# A nanobody against trehalose-6-phosphate synthase

The starting design is a nanobody that sits against a largely helical face of trehalose-6-phosphate synthase from Pseudomonadota. CDR1, CDR2 and part of the framework rest along one helix, while CDR3 reaches a neighboring loop and strand.

Target sequence: MKIFRYSDVGLVTPLRDGMNLVAKEYVAAQDPANPGVLVLSQFAGAANELTSALIVNPYDRDEVAAALDRALTMSLAERISRHAEMLDVIVKTILTTGRSASLAT

Starting nanobody: EVQLLESGGGEVQPGGSLRLSCAASGFTISERLMSWYRQAPGKQREWVSTITTTDRLIYAESVKGRFTISRDNAKNTLYLQMSSLRAEDTAVYYCATYNKYSYYYDRDELDYWGQGTLVTVKP

Folding the sequences together gives this model.
Amino acid sequence: MKIFRYSDVGLVTPLRDGMNLVAKEYVAAQDPANPGVLVLSQFAGAANELTSALIVNPYDRDEVAAALDRALTMSLAERISRHAEMLDVIVKTILTTGRSASLAT
Amino acid sequence: EVQLLESGGGEVQPGGSLRLSCAASGFTISERLMSWYRQAPGKQREWVSTITTTDRLIYAESVKGRFTISRDNAKNTLYLQMSSLRAEDTAVYYCATYNKYSYYYDRDELDYWGQGTLVTVKP
């Protein structure tokens, strides 16, 4: 499992549950006007929260390669839209820790 | 089966207003990114606006301040309120959503599209 950052892609592909903070830190570090795309293992617990990431089976090399290709060719509009949602999920969780989380939706 | 059905298009004078609707079935719109796109004759589809599942509203620069995206979760319906319409806003308008598992290299970047509704702003 490896965190890897190209200019436009964050690849967070643990083979079992893990690296959830790393995925969230990647999203939080992006420029919201030109964000990268998160490619995230279906085995990470954060995959249930960051549903706008490109979710992959890390054991399937063809699927990972296809997701990377999709991430590198994704339009700016789609990248902004996906990133804005993930950032809101992350920020809401931080701001409302242990409180109500119903503000989303 | 997922379906998106746009309505509310028509002819309008410059400076006029229209409200577009997108009735969704087969999924819950509050659980997905929902977008409006438009396509003018002879041009590529262009993104107009997105509402996220966290109610963040995002607009293309060309429509910011004139268009408002919203949804009614009880009716499972997405809206686009358009005001101060201009001739360059003439297009077929589509609602759409993204599939998080669509990894095939396909020209269609969105998995689910409506059939579109025509908006014509008279010269």

Numbering runs sequentially along each chain, without an antibody scheme, and residues belong to the nanobody unless marked as the target's. W47 lies against target A77, and T50, T53 and T54 hydrogen-bond to target S81, E85 and D88, respectively. R56 adds a salt bridge to target D88.

Every structure and outcome here reflects a computational prediction, with nothing measured at the bench. Each candidate is compared with the parent sequence, the best design up to that point.

## Along the helix bearing target E78 and E85

T52 rests against target E85, so what does T52->S do? It is predicted to diminish binding, and the candidate has no reliable pose. Serine keeps the hydroxyl but lacks threonine's methyl group, which may help fill this spot.

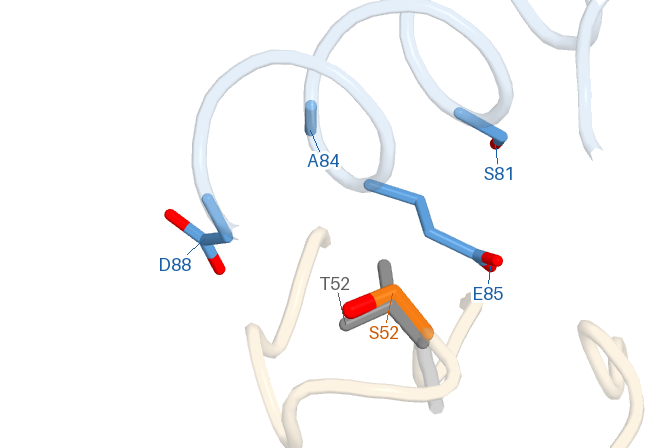
T52->S near target S81, A84, E85 and D88, with the old side chain gray, the new one orange and target residues blue. Throughout, dashed lines are the polar contacts of just the one model drawn; the text goes by what most predictions agree on, which may be fewer bonds.

L33 in CDR1 lies against target S81, R82 and E85. How does L33->D fare? The predicted loss is large, leaving the nanobody's placement uncertain. Aspartate probably sacrifices nonpolar packing while bringing a negative charge close to target E85.

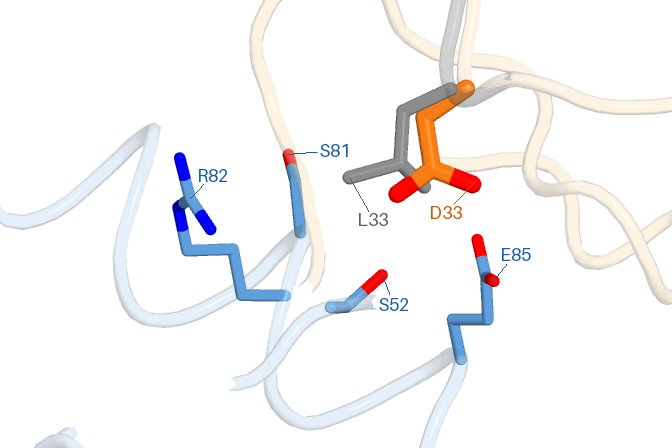
L33->D beside target S52, S81, R82 and E85.

Y98 leans on target E78, Y103 grazes target E63 and A66, and Y105 has no consistent partner. What follows from Y98->A/Y103->F/Y105->R? This candidate comes out far behind in the prediction, without a dependable pose. Removing the Y98 ring may contribute, but the mutations cannot be judged separately.

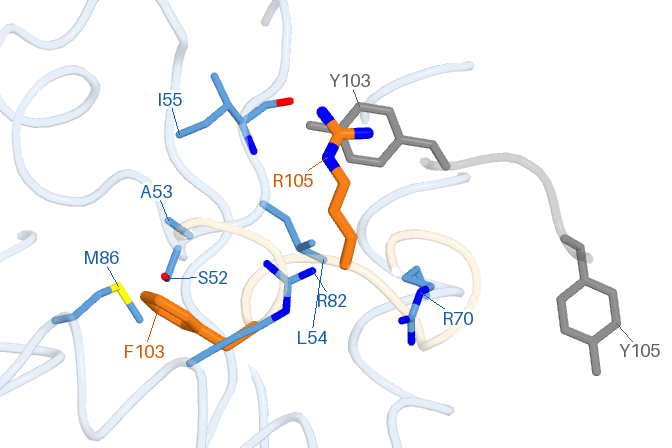
Y103->F/Y105->R with target residues including L54, I55, R70 and R82.

K100 touches target T51. What happens when K100->E reverses its charge? Predicted binding falls sharply, and no clear pose emerges. Repulsion from nearby target E49 and E85 is a plausible cause.

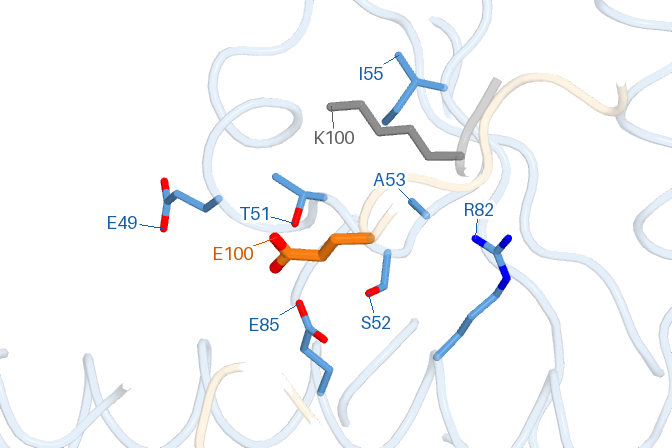
K100->E near target E49, T51, R82 and E85.

What about Y98->T, which changes only the residue lying on target E78? It brings a large predicted loss, with no trustworthy placement. Threonine is probably too short to supply the broad contact surface of the ring.

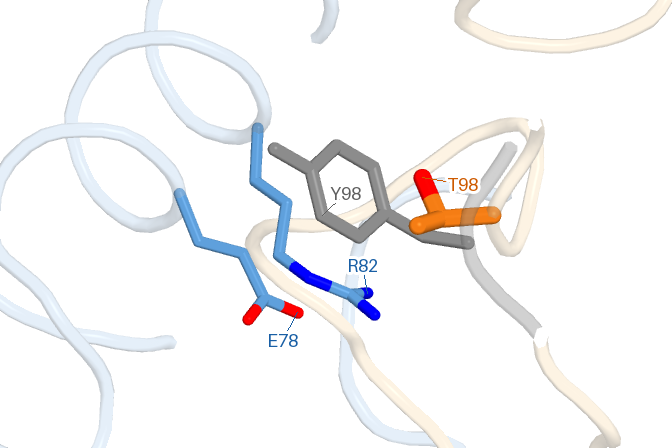
Y98->T beside target E78 and R82.

T53 touches and hydrogen-bonds to target E85. How does T53->R compare? It is predicted to boost binding and joins the parent sequence. R53 forms a salt bridge with target E85, bonds to it through its own backbone, and hydrogen-bonds to target T51 and the backbone of target E49. Y103 also settles against target A66. Arginine's reach and positive charge appear to suit this acidic patch.

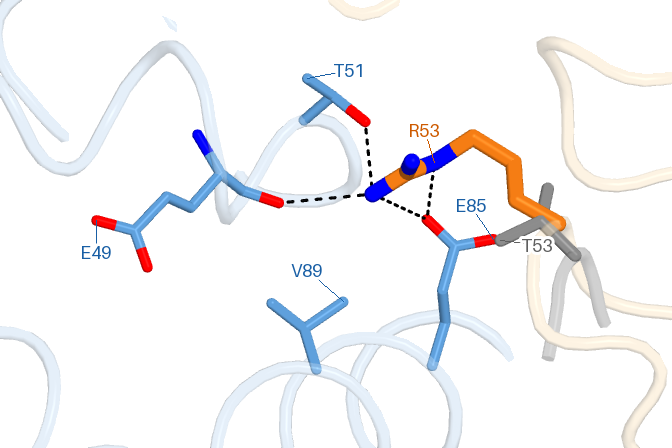
T53->R with target E49, T51, E85 and V89.

## CDR3 side chains and the CDR2 edge

Y105 makes no lasting contact with the target, so does Y105->L matter? It comes out behind in the prediction. Leucine finds no partner either, while Y101 loses target I55 and Y103 loses target I55 and A66. The tyrosine may support the loop's shape indirectly.

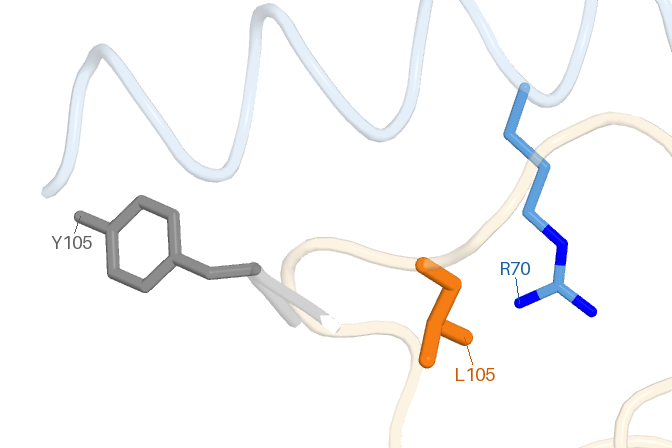
Y105->L near target R70.

Y101 rests on target I55. What does Y101->I change? Predicted binding is about level, and the parent sequence stays. Isoleucine has no steady contact, and Y103 leaves target A66 and A67. The contacts do not explain why this costs so little.

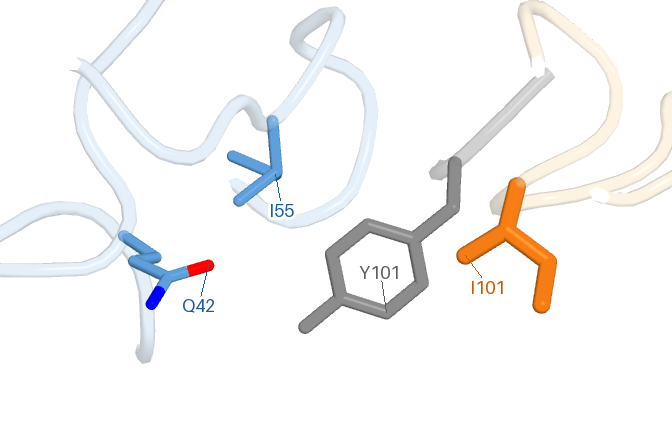
Y101->I beside target Q42 and I55.

D111 brushes target R70. What comes of D111->G? The prediction is essentially unchanged, so D111 remains. Glycine has no regular partner, suggesting that the original glancing contact contributes little.

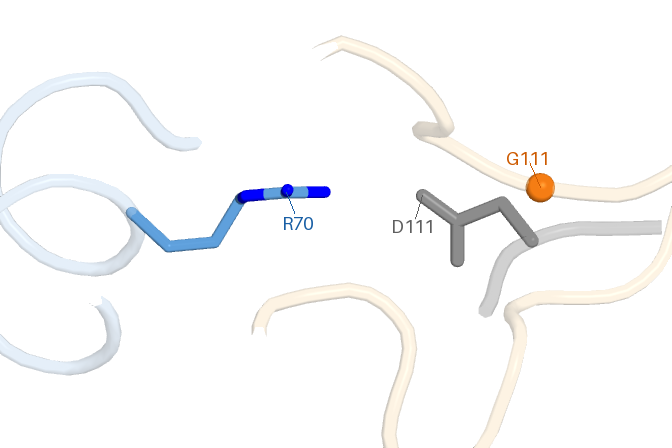
D111->G near target R70.

Y104 lightly touches target E63. Where does Y104->H land? It roughly ties in the prediction and is not kept. Histidine makes the same faint contact, while Y103 loses its hydrogen bond to the target I55 backbone and its packing against target A66 and A67. Those contacts seem dispensable here.

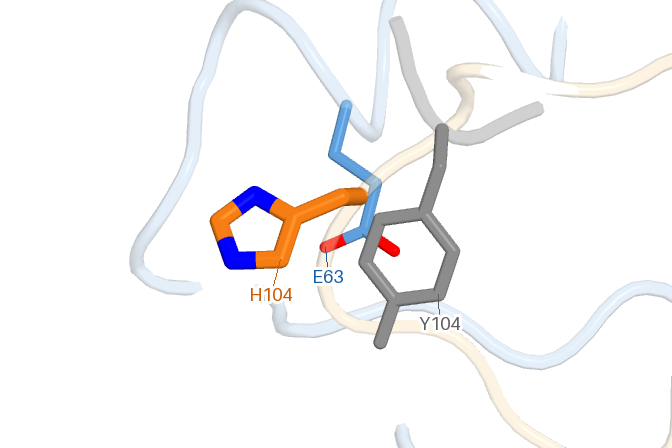
Y104->H beside target E63.

In CDR2, T54 sits against target D88 and hydrogen-bonds to it. What is the effect of T54->K? It is predicted to diminish binding greatly, and the pose becomes unreliable. Although lysine complements aspartate's charge, it may be too long for this close contact, or be repelled by target K92.

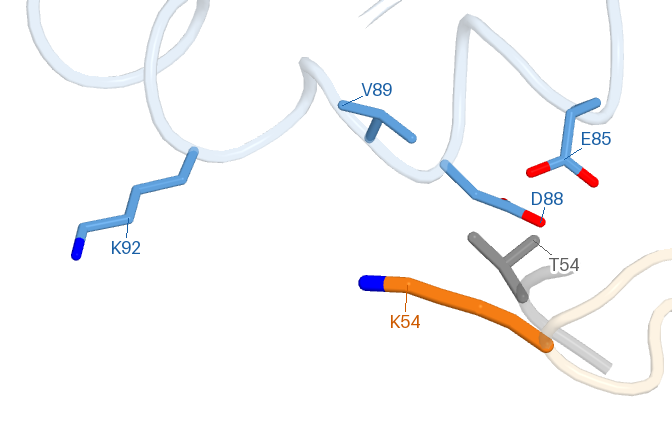
T54->K with target E85, D88, V89 and K92.

## CDR3 at the target's strand and adjoining helices

S102 hydrogen-bonds to target R70. How does S102->P turn out? It gives a predicted gain and is carried forward. Proline nestles against target V56, E63, A66 and A67, while Y103 gives up contacts with target I55 and A67. Compact nonpolar packing and a stiffer loop probably outweigh the lost hydrogen bonds.

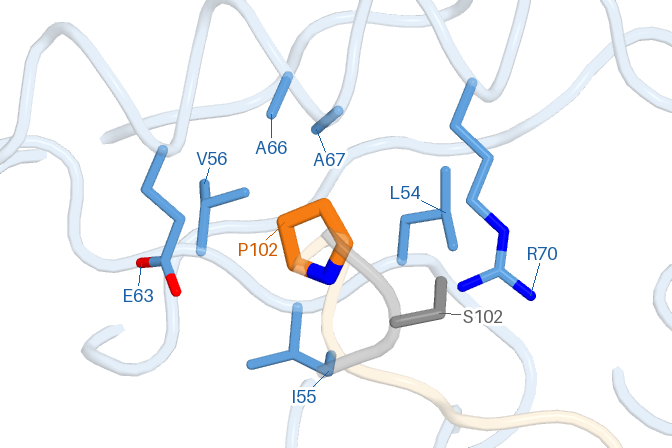
S102->P among target V56, E63, A66, A67 and R70.

The N99 backbone hydrogen-bonds to target R70 and R82, Y104 now lacks a steady partner, and L110 skims target E78. What does N99->K/Y104->P/L110->I do? It comes out ahead in the prediction and becomes the parent sequence. The pose shifts: P104 lies against target L54, E63, A66 and A67, K99 keeps the backbone bond to target R82, and I110 has no lasting contact.

R53 trades its bond with target E49 for one with target S52, and approaches the like-charged target R82. The T54 backbone gains a bond to target K92, while R56 loses its salt bridge and K100 its backbone bond to target I55. A second proline may fit the shallow nonpolar patch well, but no single mutation can take the credit.

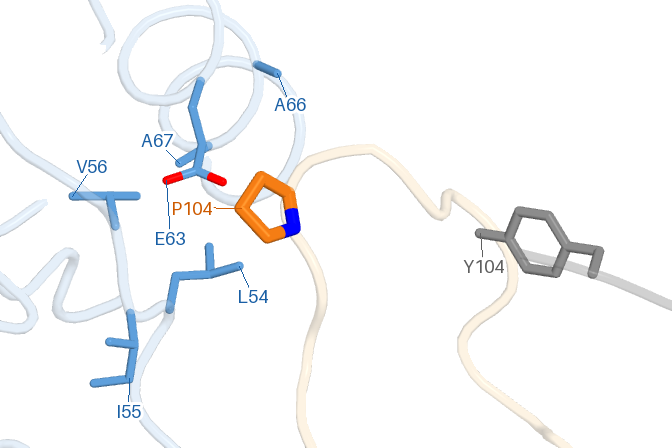
Y104->P among target L54, E63, A66 and A67.

E109 hydrogen-bonds to the side chain and backbone of target S75 and lies against the similarly charged target E78. How does E109->K fare? The result is a large predicted loss. Lysine only grazes target R70, and packing disappears between T54 and target D88 and between Y101 and target T51. The bonds to target S75 apparently matter more than relieving charge repulsion.

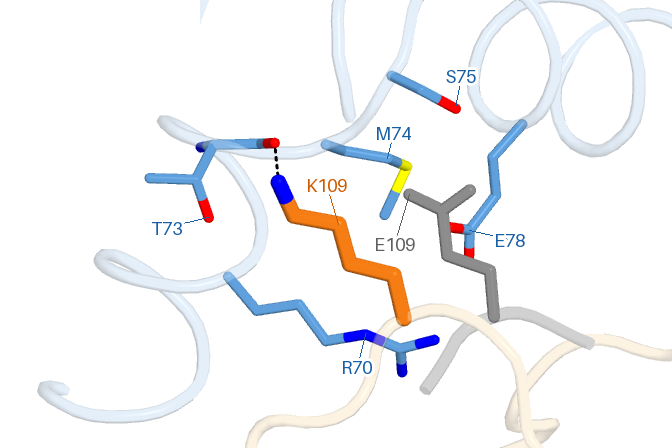
E109->K near target R70, S75 and E78.

## Across the CDR2 and CDR3 contacts

R53 holds target S52 and E85, R56 brushes target A84 and D88, and D108 just reaches target R70. What follows from R53->T/R56->I/D108->G? The candidate falls far behind in the prediction. In its different pose, T53 hydrogen-bonds to target D88, I56 meets target L87, and the G108 backbone bonds to target E78. Losing the R53 salt bridge may release CDR2, though the other mutations could contribute.

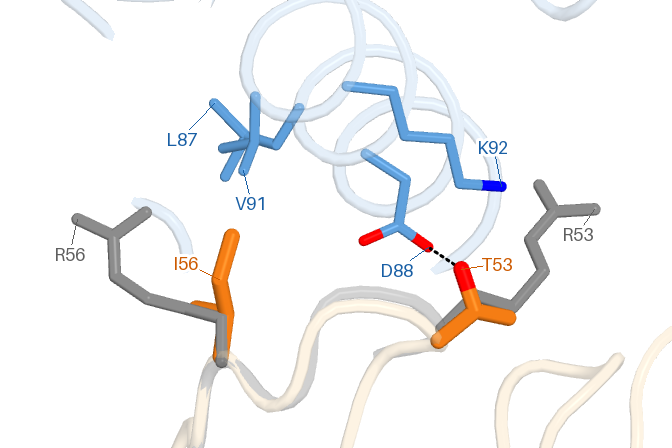
R53->T/R56->I with target L87, D88, V91 and K92.

Y98 contacts target E78, the K99 backbone bonds to target R82, and R107 makes a salt bridge with target D69 and a hydrogen bond with target T73. What about Y98->H/K99->D/R107->D? Predicted binding drops steeply, with no convincing pose. Added negative charge probably suits this acidic surface poorly, though the smaller ring at position 98 may also matter.

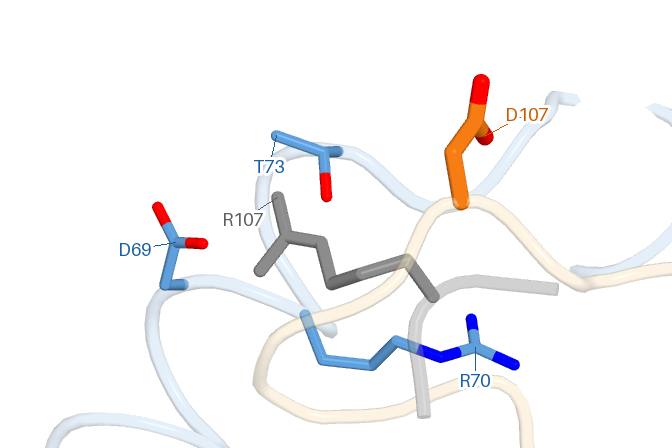
R107->D beside target D69, R70 and T73.

T52 touches target E85, P102 now lies against target S52, A53, L54 and R82, and R107 engages target D69 and T73. How does T52->S/P102->D/R107->D compare? It produces a large predicted loss and an unresolved placement. T52->S is unfavorable alone in the starting design, and the aspartates may further disrupt packing and repel target D69.

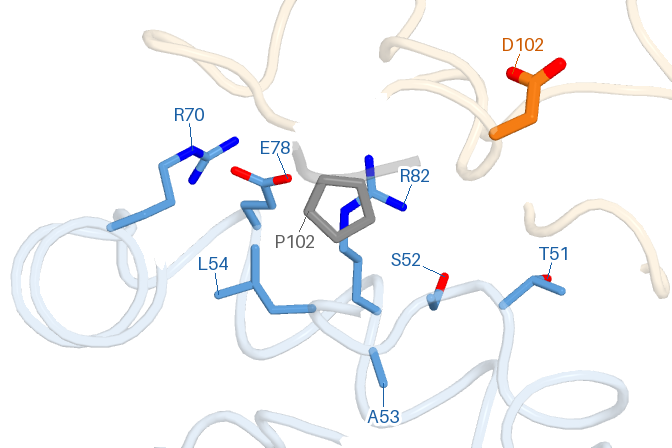
P102->D among target S52, A53, L54 and R82.

R53 sits near target R82, bonds to target S52, and grips target E85 through both side chain and backbone. What does R53->P do? It is predicted to diminish binding severely. Proline scarcely reaches target E85, and T54, P102 and P104 each lose a contact, although R56 regains its salt bridge to target D88. The likely reason is that proline offers neither a positive charge nor a backbone NH.

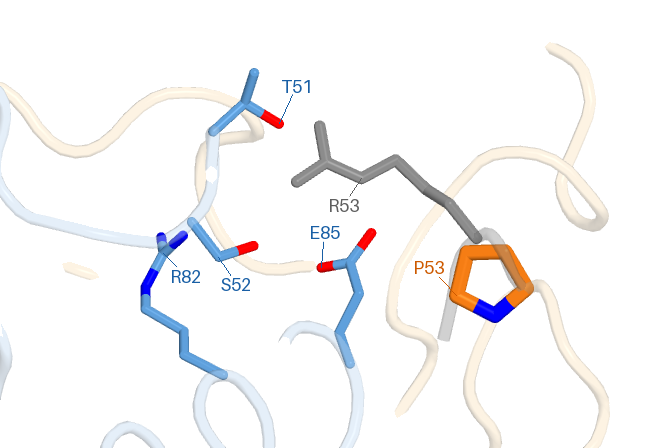
R53->P with target T51, S52, R82 and E85.

P102 fits against target S52, A53, L54 and R82. Where does P102->V land? It comes out behind in the prediction. Valine contacts target L54 and A67 instead. Despite being small and nonpolar, it probably cannot hold the loop's bend as proline does.

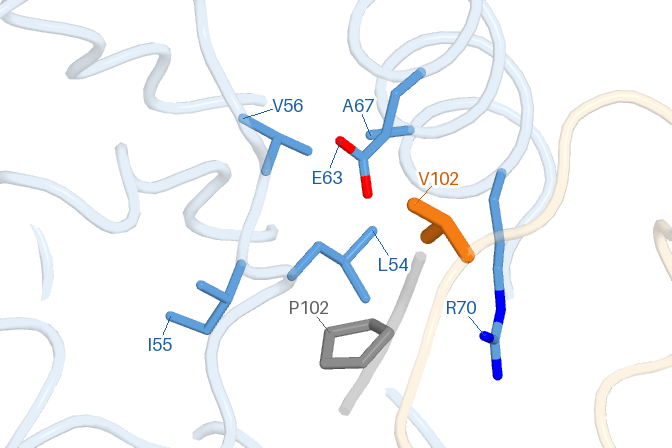
P102->V near target L54, V56, A67 and R70.

## The whole interface

The best design carries T53->R/N99->K/S102->P/Y104->P/L110->I. It comes out far ahead of the start in the prediction, with a confidently modelled interface.

Final nanobody: EVQLLESGGGEVQPGGSLRLSCAASGFTISERLMSWYRQAPGKQREWVSTITRTDRLIYAESVKGRFTISRDNAKNTLYLQMSSLRAEDTAVYYCATYKKYPYPYDRDEIDYWGQGTLVTVKP

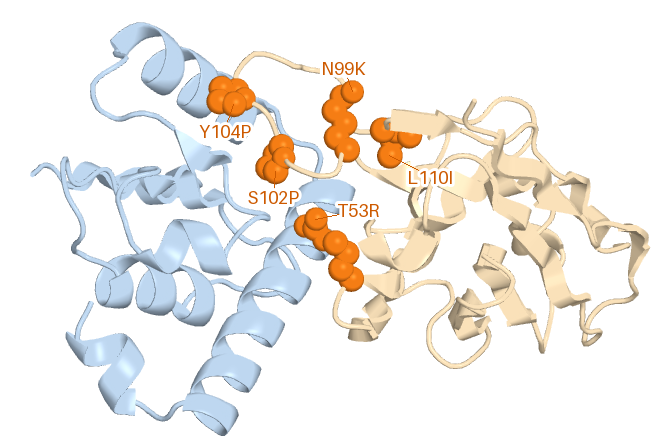
The final complex, with the target pale blue, the nanobody pale orange and side chains that differ from the start as orange spheres.

Along the helix bearing target E85, the predictions favor a long, positive R53, flanked by compact threonines at 52 and 54, with nonpolar L33 and aromatic Y98 providing packing. In CDR3, they favor proline at 102 and, as part of a combined change, at 104, both near target L54. They also favor keeping Y105, a positive K100, and E109 for its hydrogen bonds to target S75. R107 opposite target D69 looks useful, though it is never changed alone.

The predictions argue against acidic residues at 33 and 100, lysine at 54 or 109, and proline at 53. Positive charge and rigidity seem to help on this target only where they fit the local geometry and preserve the important hydrogen bonds.